# Recognition of a Streptomyces DUF6303 protein by a nanobody

The target, a DUF6303 family protein from Streptomyces, possibly a single domain of it: MNARTLTAQFSSNGGAWRLYVVVPGAPDWPAFRWESTDSVPAVAERRAVLAALGFEPLAGAEWSWTEDSQDPDDDSTPPVLIAALPVREAVPV

The starting nanobody: QVQLQESGGGLVQAGGSLRLSCAASGSLSSNYLRGWYRQAPGKEREFVATINGGGRIVYADSVKGRFTISRDNAKNTVYLQMNSLKPEDTAVYYCAVLEVSRSINRDSEYYWGQGTQVTVSS

The two are predicted to dock like this:
């Protein structure tokens, strides 16, 4: 458990960015939501949030962006941009 | 309820140093990020540095190696030592406390200071 690889996801709906760590089997996930922004939170800021949540990126990992559907049954809906990053629980400092 | 008070801003020549302080009133848990953001005229607010409750530090790439964040838990105060200052560092610096949620179902809380001006002359 303590050394397992998890996935952090970073997405926006209407300009409000959220970062969370997907924890399989848990009813709730560590998360952070930016209040609002005209720009995408910088990678360094996302890294600060991950560290505060108790996670760190795997060595050499970079955010990977994908386009997803808001409604997979309706092609007319605008796409959702999601970034993913492999992470692990951070070692104590 | 957290209130933040910054100090230490001012005017300095390029290559100089300044030390900012941010005292917080109220209790802060280990789930808070404490740190600094800055905003130059006509630009969006920019992340500078944070320290979390466990002592883990993150810097923006633009300040890494020149700025050092530290804390004094007994005084409930966070510091930003700014060395080798450049005109590009000119901005209003904001102390921040950000609650990092352990729950995707709960909104994050933000607390900001009033800001302190840092001006670096060439």
């Amino acid at each position: 458990m303590n050394a397992r690889t998890l996935t952090a996801q970073f997405s926006s709906n209407g300009g409000a960015w959220r970062l969370y760590v997907v924890v399989p089997g848990a009813p709730d996930w560590p998360a952070f939501r930016w209040e609002s922004t005209d720009s995408v939170p910088a990678v360094a800021e996302r890294r600060a949030v991950l560290a505060a949540l108790g996670f760190e990126p795997l060595a050499g990992a970079e955010w990977s962006w994908t386009e997803d559907s808001q409604d997979p049954d309706d092609d007319s809906t605008p796409p959702v941009l999601i970034a993913a990053l492999p992470v692990r629980e951070a070692v104590p400092v | 309820q957290v209130q933040l008070q910054e100090s230490g801003g001012g005017l300095v020549q390029a290559g100089g140093s300044l030390r900012l302080s941010c005292a917080a009133s109220g209790s802060l848990s280990s789930n808070y990020l404490r740190g600094w953001y800055r905003q130059a005229p006509g630009k969006e607010r920019e992340f500078v540095a944070t320290i979390n409750g466990g002592g883990r530090i993150v810097y923006a790439d633009s300040v890494k190696g020149r700025f050092t964040i530290s804390r004094d838990n007994a005084k409930n105060t966070v510091y930003l030592q700014m060395n080798s200052l450049k005109p590009e560092d000119t901005a209003v610096y904001y102390c921040a406390v950000l609650e990092v949620s352990r729950s995707i179902n709960r909104d994050s809380e933000y607390y900001w200071g009033q800001g302190t001006q840092v001006t670096v002359s060439s």

The site combined a helical face rich in alanine (Ala44, Glu45, Arg47, Ala48, Ala51, Ala52, Leu53) with a loop and strand running from Asp28 to Arg33. The nanobody's framework, CDR1 and CDR2 met the helical face, and CDR2 also reached target Glu56, Val91 and Val93. CDR3 followed the loop and strand around target Phe32.

Every structure and outcome described here was computed, not measured. Both chains are numbered sequentially rather than by an antibody scheme. Each mutant was built on, and compared with, the best design up to that point, called the working design.

## 1. G54R

G54R underperformed the starting design in silico. The CDR2 glycine had only grazed target Val93, and with arginine there the nanobody could not be placed reliably. A long, charged side chain may have been hard to accommodate, although the contacts did not establish a cause.

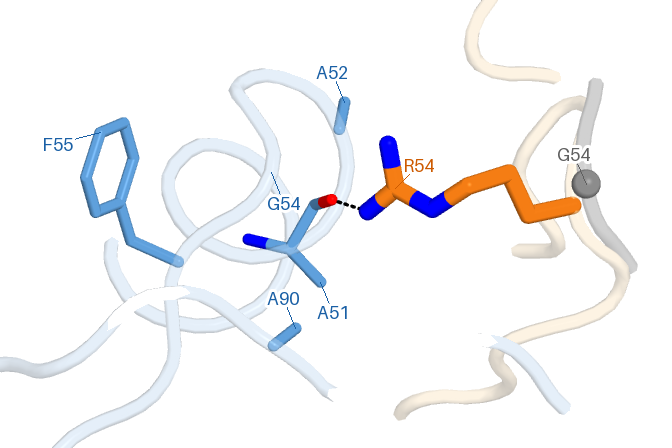
G54R near target Ala51, Ala52 and Ala90, with the old side chain gray, the new one orange and target residues blue. In every panel, a dashed line is a polar contact in that particular model; the text follows the consensus of the predictions, so the two can differ.

## 2. V100Y + Y110H

The predicted effect of V100Y + Y110H, both in CDR3, was negative. Val100 had nestled against target Phe32, Ala52 and Leu53, while Tyr110 had lain along target Phe32, Trp34 and Glu35 and hydrogen-bonded to the Arg33 backbone. No dependable complex emerged. Tyrosine may have been too large for the valine's niche, but the edits were not separated.

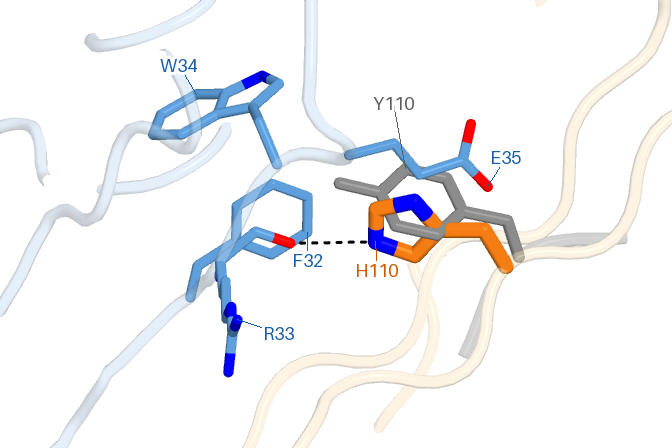
Y110H beside target Phe32, Arg33, Trp34 and Glu35.

## 3. V58D + V100W + I104Y

V58D + V100W + I104Y was predicted to be harmful, and the binding geometry became uncertain. In CDR2, Val58 had rested on target Arg47 and Ala48. In CDR3, Ile104 had lain against target Tyr20, Trp29 and Ala31. Three aliphatic contacts, including that of Val100, were exchanged for a charge and two bulky aromatics, any of which could have disturbed the fit.

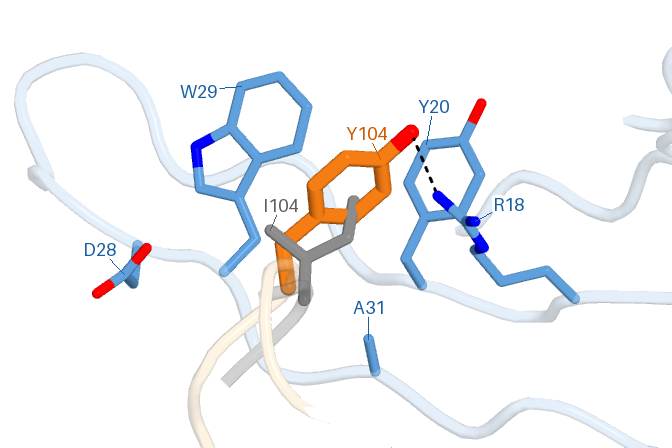
I104Y among target Arg18, Tyr20, Asp28, Trp29 and Ala31.

## 4. L33A

L33A outperformed the starting design in silico and became the working design. The CDR1 leucine had pressed on target Ala48, Val49 and Ala52, whereas alanine only brushed Ala52. Binder Thr50 now met target Ala48, and binder Tyr110 hydrogen-bonded to target Glu45, although a few other contacts lapsed. The smaller residue perhaps let the nanobody settle more comfortably against the helix.

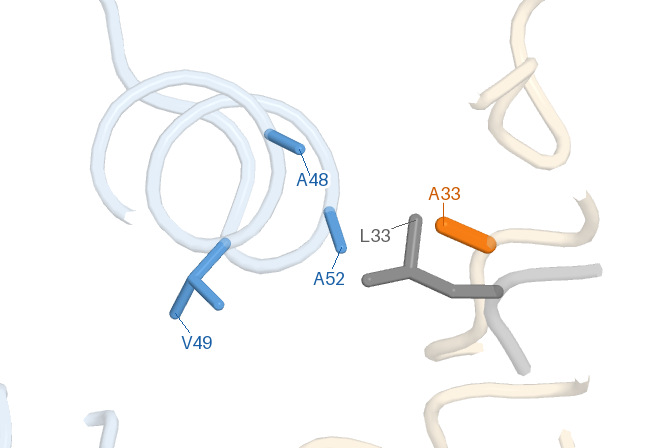
L33A facing target Ala48, Val49 and Ala52.

## 5. V58L + S101A + Y110F

V58L + S101A + Y110F was predicted to be severely damaging, and it gave no trustworthy complex. Leucine enlarged the side chain lying on target Arg47 and Ala48. Alanine removed the hydroxyl of Ser101, a CDR3 residue whose backbone had paired with target Ala31. Phenylalanine lacked the hydroxyl of Tyr110, which had hydrogen-bonded to target Trp34 and Glu45. No single edit could be blamed.

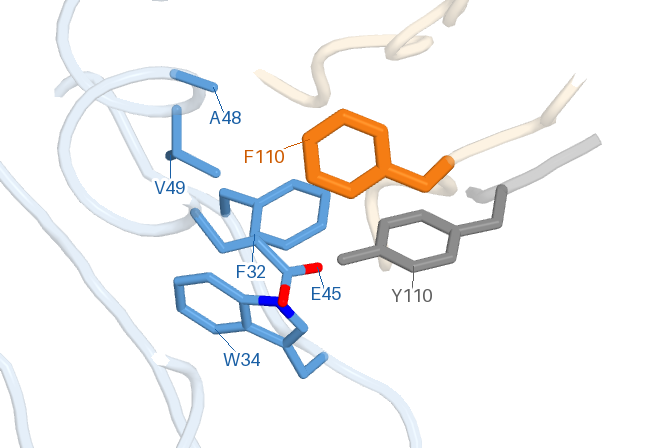
Y110F with target Phe32, Trp34, Glu45, Ala48 and Val49.

## 6. Y110S

Y110S was predicted to be advantageous and was carried forward. Serine gave up the tyrosine's packing and hydrogen bonds, retaining only a glancing contact with target Phe32. A hydrogen bond between binder Glu44 and target Ser39 also disappeared. These losses did not explain the gain, but they showed that the model did not need an aromatic ring here.

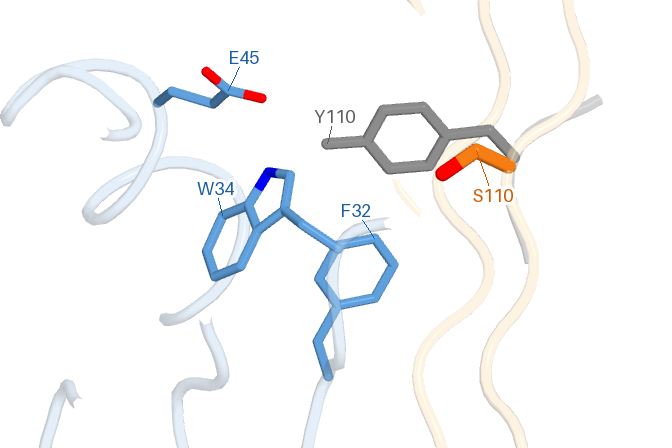
Y110S near target Phe32, Trp34 and Glu45.

## 7. N52S + R102P

N52S + R102P had a positive predicted effect, and both edits entered the working design. In CDR2, Asn52 had hydrogen-bonded to the backbone of target Ala51; serine lay against that residue instead, and binder Val58 gained contact with target Ala44. In CDR3, proline skimmed target Asp28, Trp29 and Pro30, as arginine had. A closer helix fit or a stiffer CDR3 could have contributed.

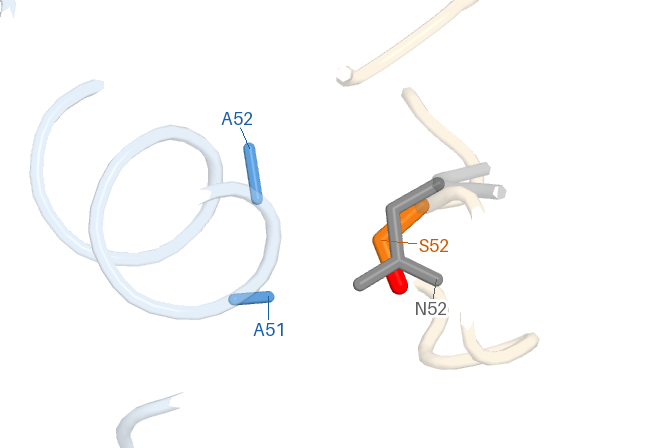
N52S beside target Ala51 and Ala52.

## 8. G54R + S101T

In silico, G54R + S101T underperformed the working design. Arg54, like the glycine, made only marginal contact with target Val93. Thr101 preserved the backbone pairing with target Ala31 and added another hydrogen bond to that backbone. Because G54R had been unfavorable alone, it was the likelier cause.

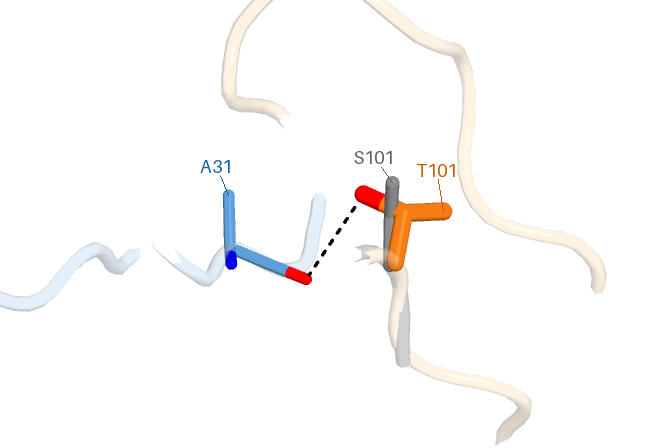
S101T against target Ala31.

## 9. S108H

The predicted effect of S108H was strongly negative. In CDR3, Ser108 had rested on target Phe32 and hydrogen-bonded to the backbone of Arg33. Histidine bonded to the backbone of target Ala31 instead, and lay against Ala31 and Phe32. The ring found new contacts, but they apparently could not replace the compact serine's attachment to the strand.

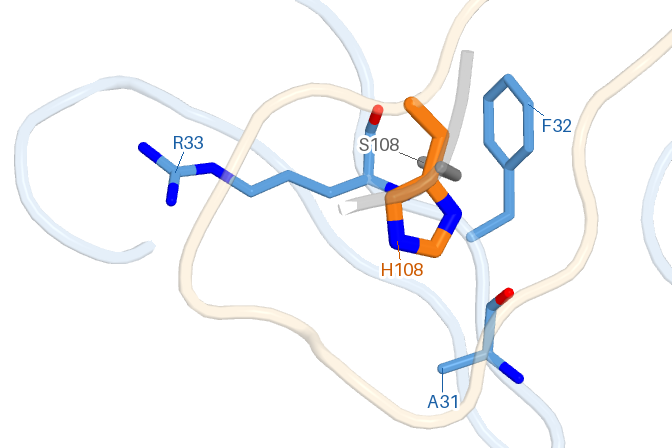
S108H alongside target Ala31, Phe32 and Arg33.

## 10. Y32D + T50V

Y32D + T50V underperformed by a wide margin in silico. The CDR1 tyrosine had lightly touched target Ala52, whereas aspartate made no lasting contact. In CDR2, valine sat on target Ala48 as threonine had. Binder Ala33 gained packing on target Ala52, but binder Arg56 and Val58 lost theirs on Ala51 and Ala44, respectively. Either edit might have shifted the seating on the helix.

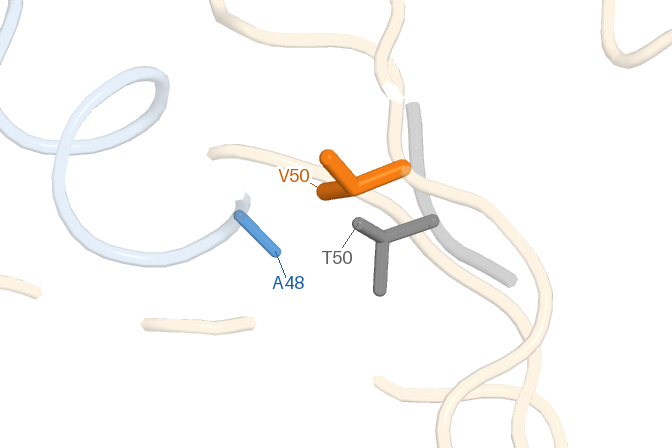
T50V over target Ala48.

## 11. Y32D + S101H

Y32D + S101H was predicted to be very harmful, leaving the nanobody without a credible placement. Aspartate again replaced the ring near target Ala52, and histidine added bulk where the binder's backbone had paired with target Ala31. Two large setbacks sharing Y32D cast suspicion on that edit without isolating it.

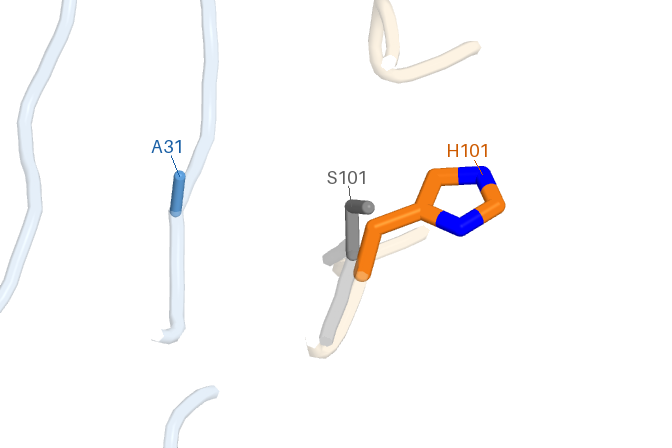
S101H next to target Ala31.

## 12. S101G

S101G was predicted to be harmful. Glycine kept the backbone hydrogen bond to target Ala31, so the contacts offered no direct explanation. Removing the side chain may have made this stretch of CDR3 too flexible to pair well with the strand.

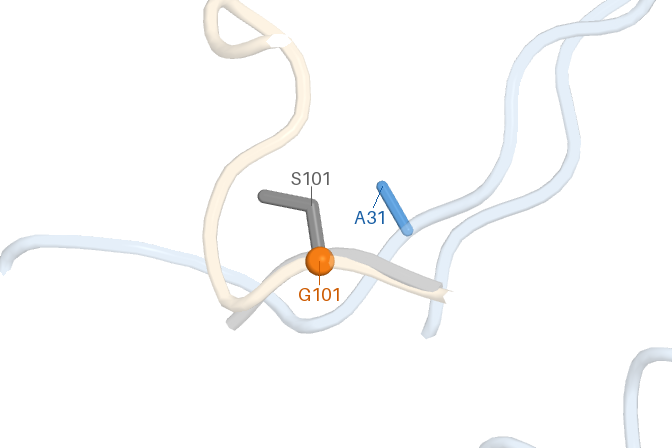
S101G opposite target Ala31.

## 13. R34E + G53S + S101T

R34E + G53S + S101T was predicted to be helpful and became the working design. Neither binder position 34, in CDR1, nor 53, in CDR2, contacted the target consistently before or after. Thr101 kept the backbone bond to target Ala31 and also packed against it, while binder Arg56 lost its packing on target Ala51. Threonine's branched side chain suits extended backbones, but indirect effects of the other edits may have mattered as much.

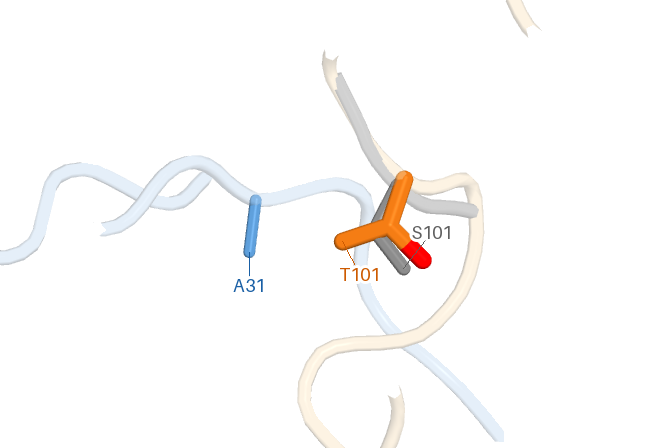
S101T with target Ala31.

## 14. E99M + S108I

For the CDR3 pair E99M + S108I, the predicted effect was sharply negative, and no reliable arrangement was found. Glu99 had been at the fringe of target Phe32. Isoleucine put a larger, nonpolar group where Ser108 had bonded to the target's Arg33 backbone. This agreed with a preference for serine there, although methionine may have shared responsibility.

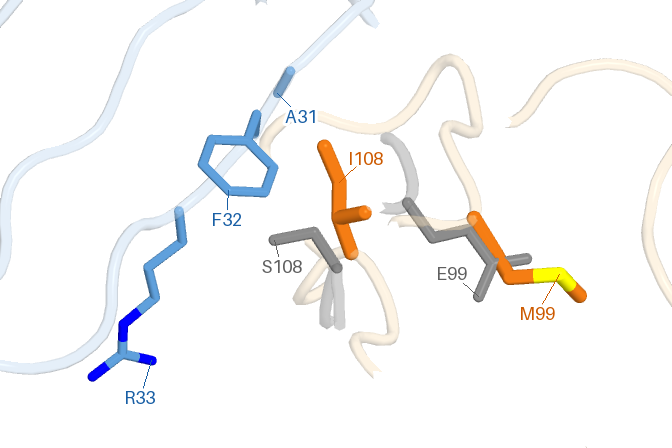
S108I and E99M near target Ala31, Phe32 and Arg33.

## 15. N31R + R56S + P102L

N31R + R56S + P102L underperformed in silico. In CDR2, Arg56 had formed a salt bridge with target Glu56, hydrogen-bonded to the Val91 backbone and lain across Ala90 and Val93. Serine merely grazed target Ala51 and Val93. In CDR1, Arg31 gained a hydrogen bond to the target's Leu53 backbone, while Leu102 stayed as peripheral as proline. Losing the reach and charge of Arg56 was a plausible cause.

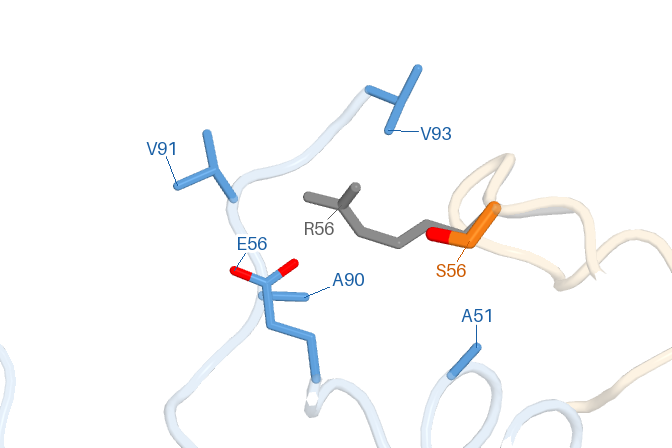
R56S among target Ala51, Glu56, Ala90, Val91 and Val93.

## 16. S103G + S110D

S103G + S110D was predicted to be highly damaging, and the complex could not be modelled with confidence. Glycine removed the CDR3 serine that had touched and hydrogen-bonded to target Asp28. Aspartate introduced a negative charge near target Phe32, at a position where tyrosine had once reached Glu45. A lost bond, charge repulsion or both could have been responsible.

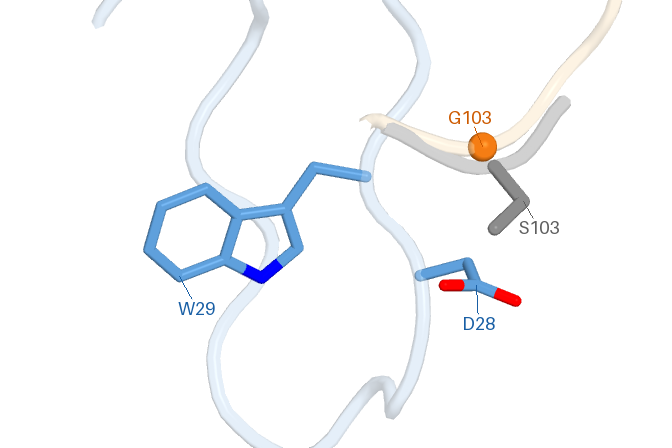
S103G beside target Asp28 and Trp29.

## 17. T101W

T101W fell far short of the working design in silico. Tryptophan retained the backbone bond to target Ala31 but lost the threonine's packing on it, and binder Ser103 no longer packed against target Asp28. The large indole probably could not tuck in beside the strand and may have disturbed the neighboring loop.

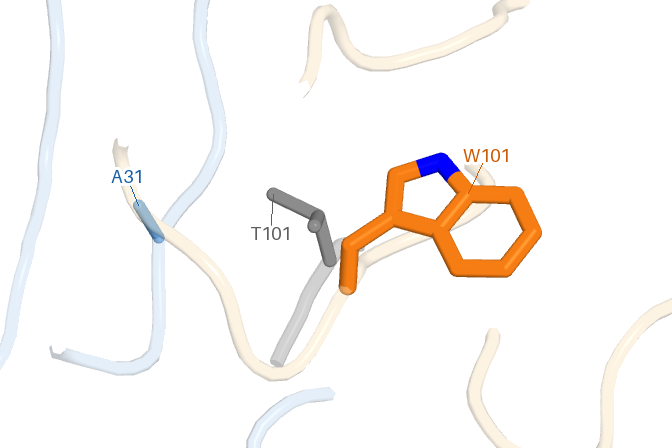
T101W at target Ala31.

## The resulting design

The best design was mutant 13, which carried L33A + R34E + N52S + G53S + S101T + R102P + Y110S. It greatly outperformed the starting nanobody in silico, and its interface was predicted with confidence.

Its sequence: QVQLQESGGGLVQAGGSLRLSCAASGSLSSNYAEGWYRQAPGKEREFVATISSGGRIVYADSVKGRFTISRDNAKNTVYLQMNSLKPEDTAVYYCAVLEVTPSINRDSESYWGQGTQVTVSS

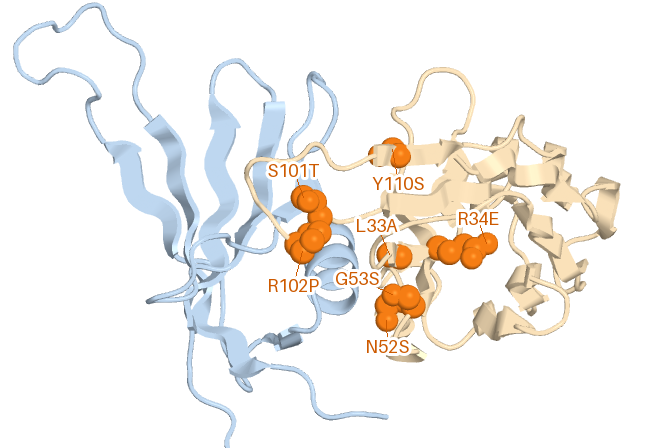
The final complex, with the target pale blue, the binder pale orange and side chains that differ from the start as orange spheres.

## What the target wants from a binder

On the helical face, the predictions favored a close fit. Binder Phe47, Thr50, Ser52 and Val58 covered target Ala44, Ala48 and Ala51, and binder position 33 did better with alanine than with leucine. Two longer binder side chains supplied polar anchors: Tyr37 for target Glu45, and Arg56 for target Glu56 and the Val91 backbone.

Along the loop and strand, the favored CDR3 combined aliphatic packing with backbone recognition. Leu98 and Val100 lay against target Phe32, and Ile104 lay against target Arg18, Tyr20 and Ala31 while pairing with the Trp29 backbone. Binder Ser103 and Asn105 hydrogen-bonded to target Asp28. Small hydroxyl-bearing residues suited binder positions 101 and 108, opposite the backbones of target Ala31 and Arg33, and serine was preferred to tyrosine at 110.

Single edits argued against arginine at binder position 54, glycine or tryptophan at 101, and histidine at 108. Combined edits suggested, less firmly, avoiding aspartate at 32, aromatics at 100 and the loss of Arg56 or Ser103. Overall, the predictions favored compact side chains that preserved the polar anchors and let CDR3 lie close to the target's strand.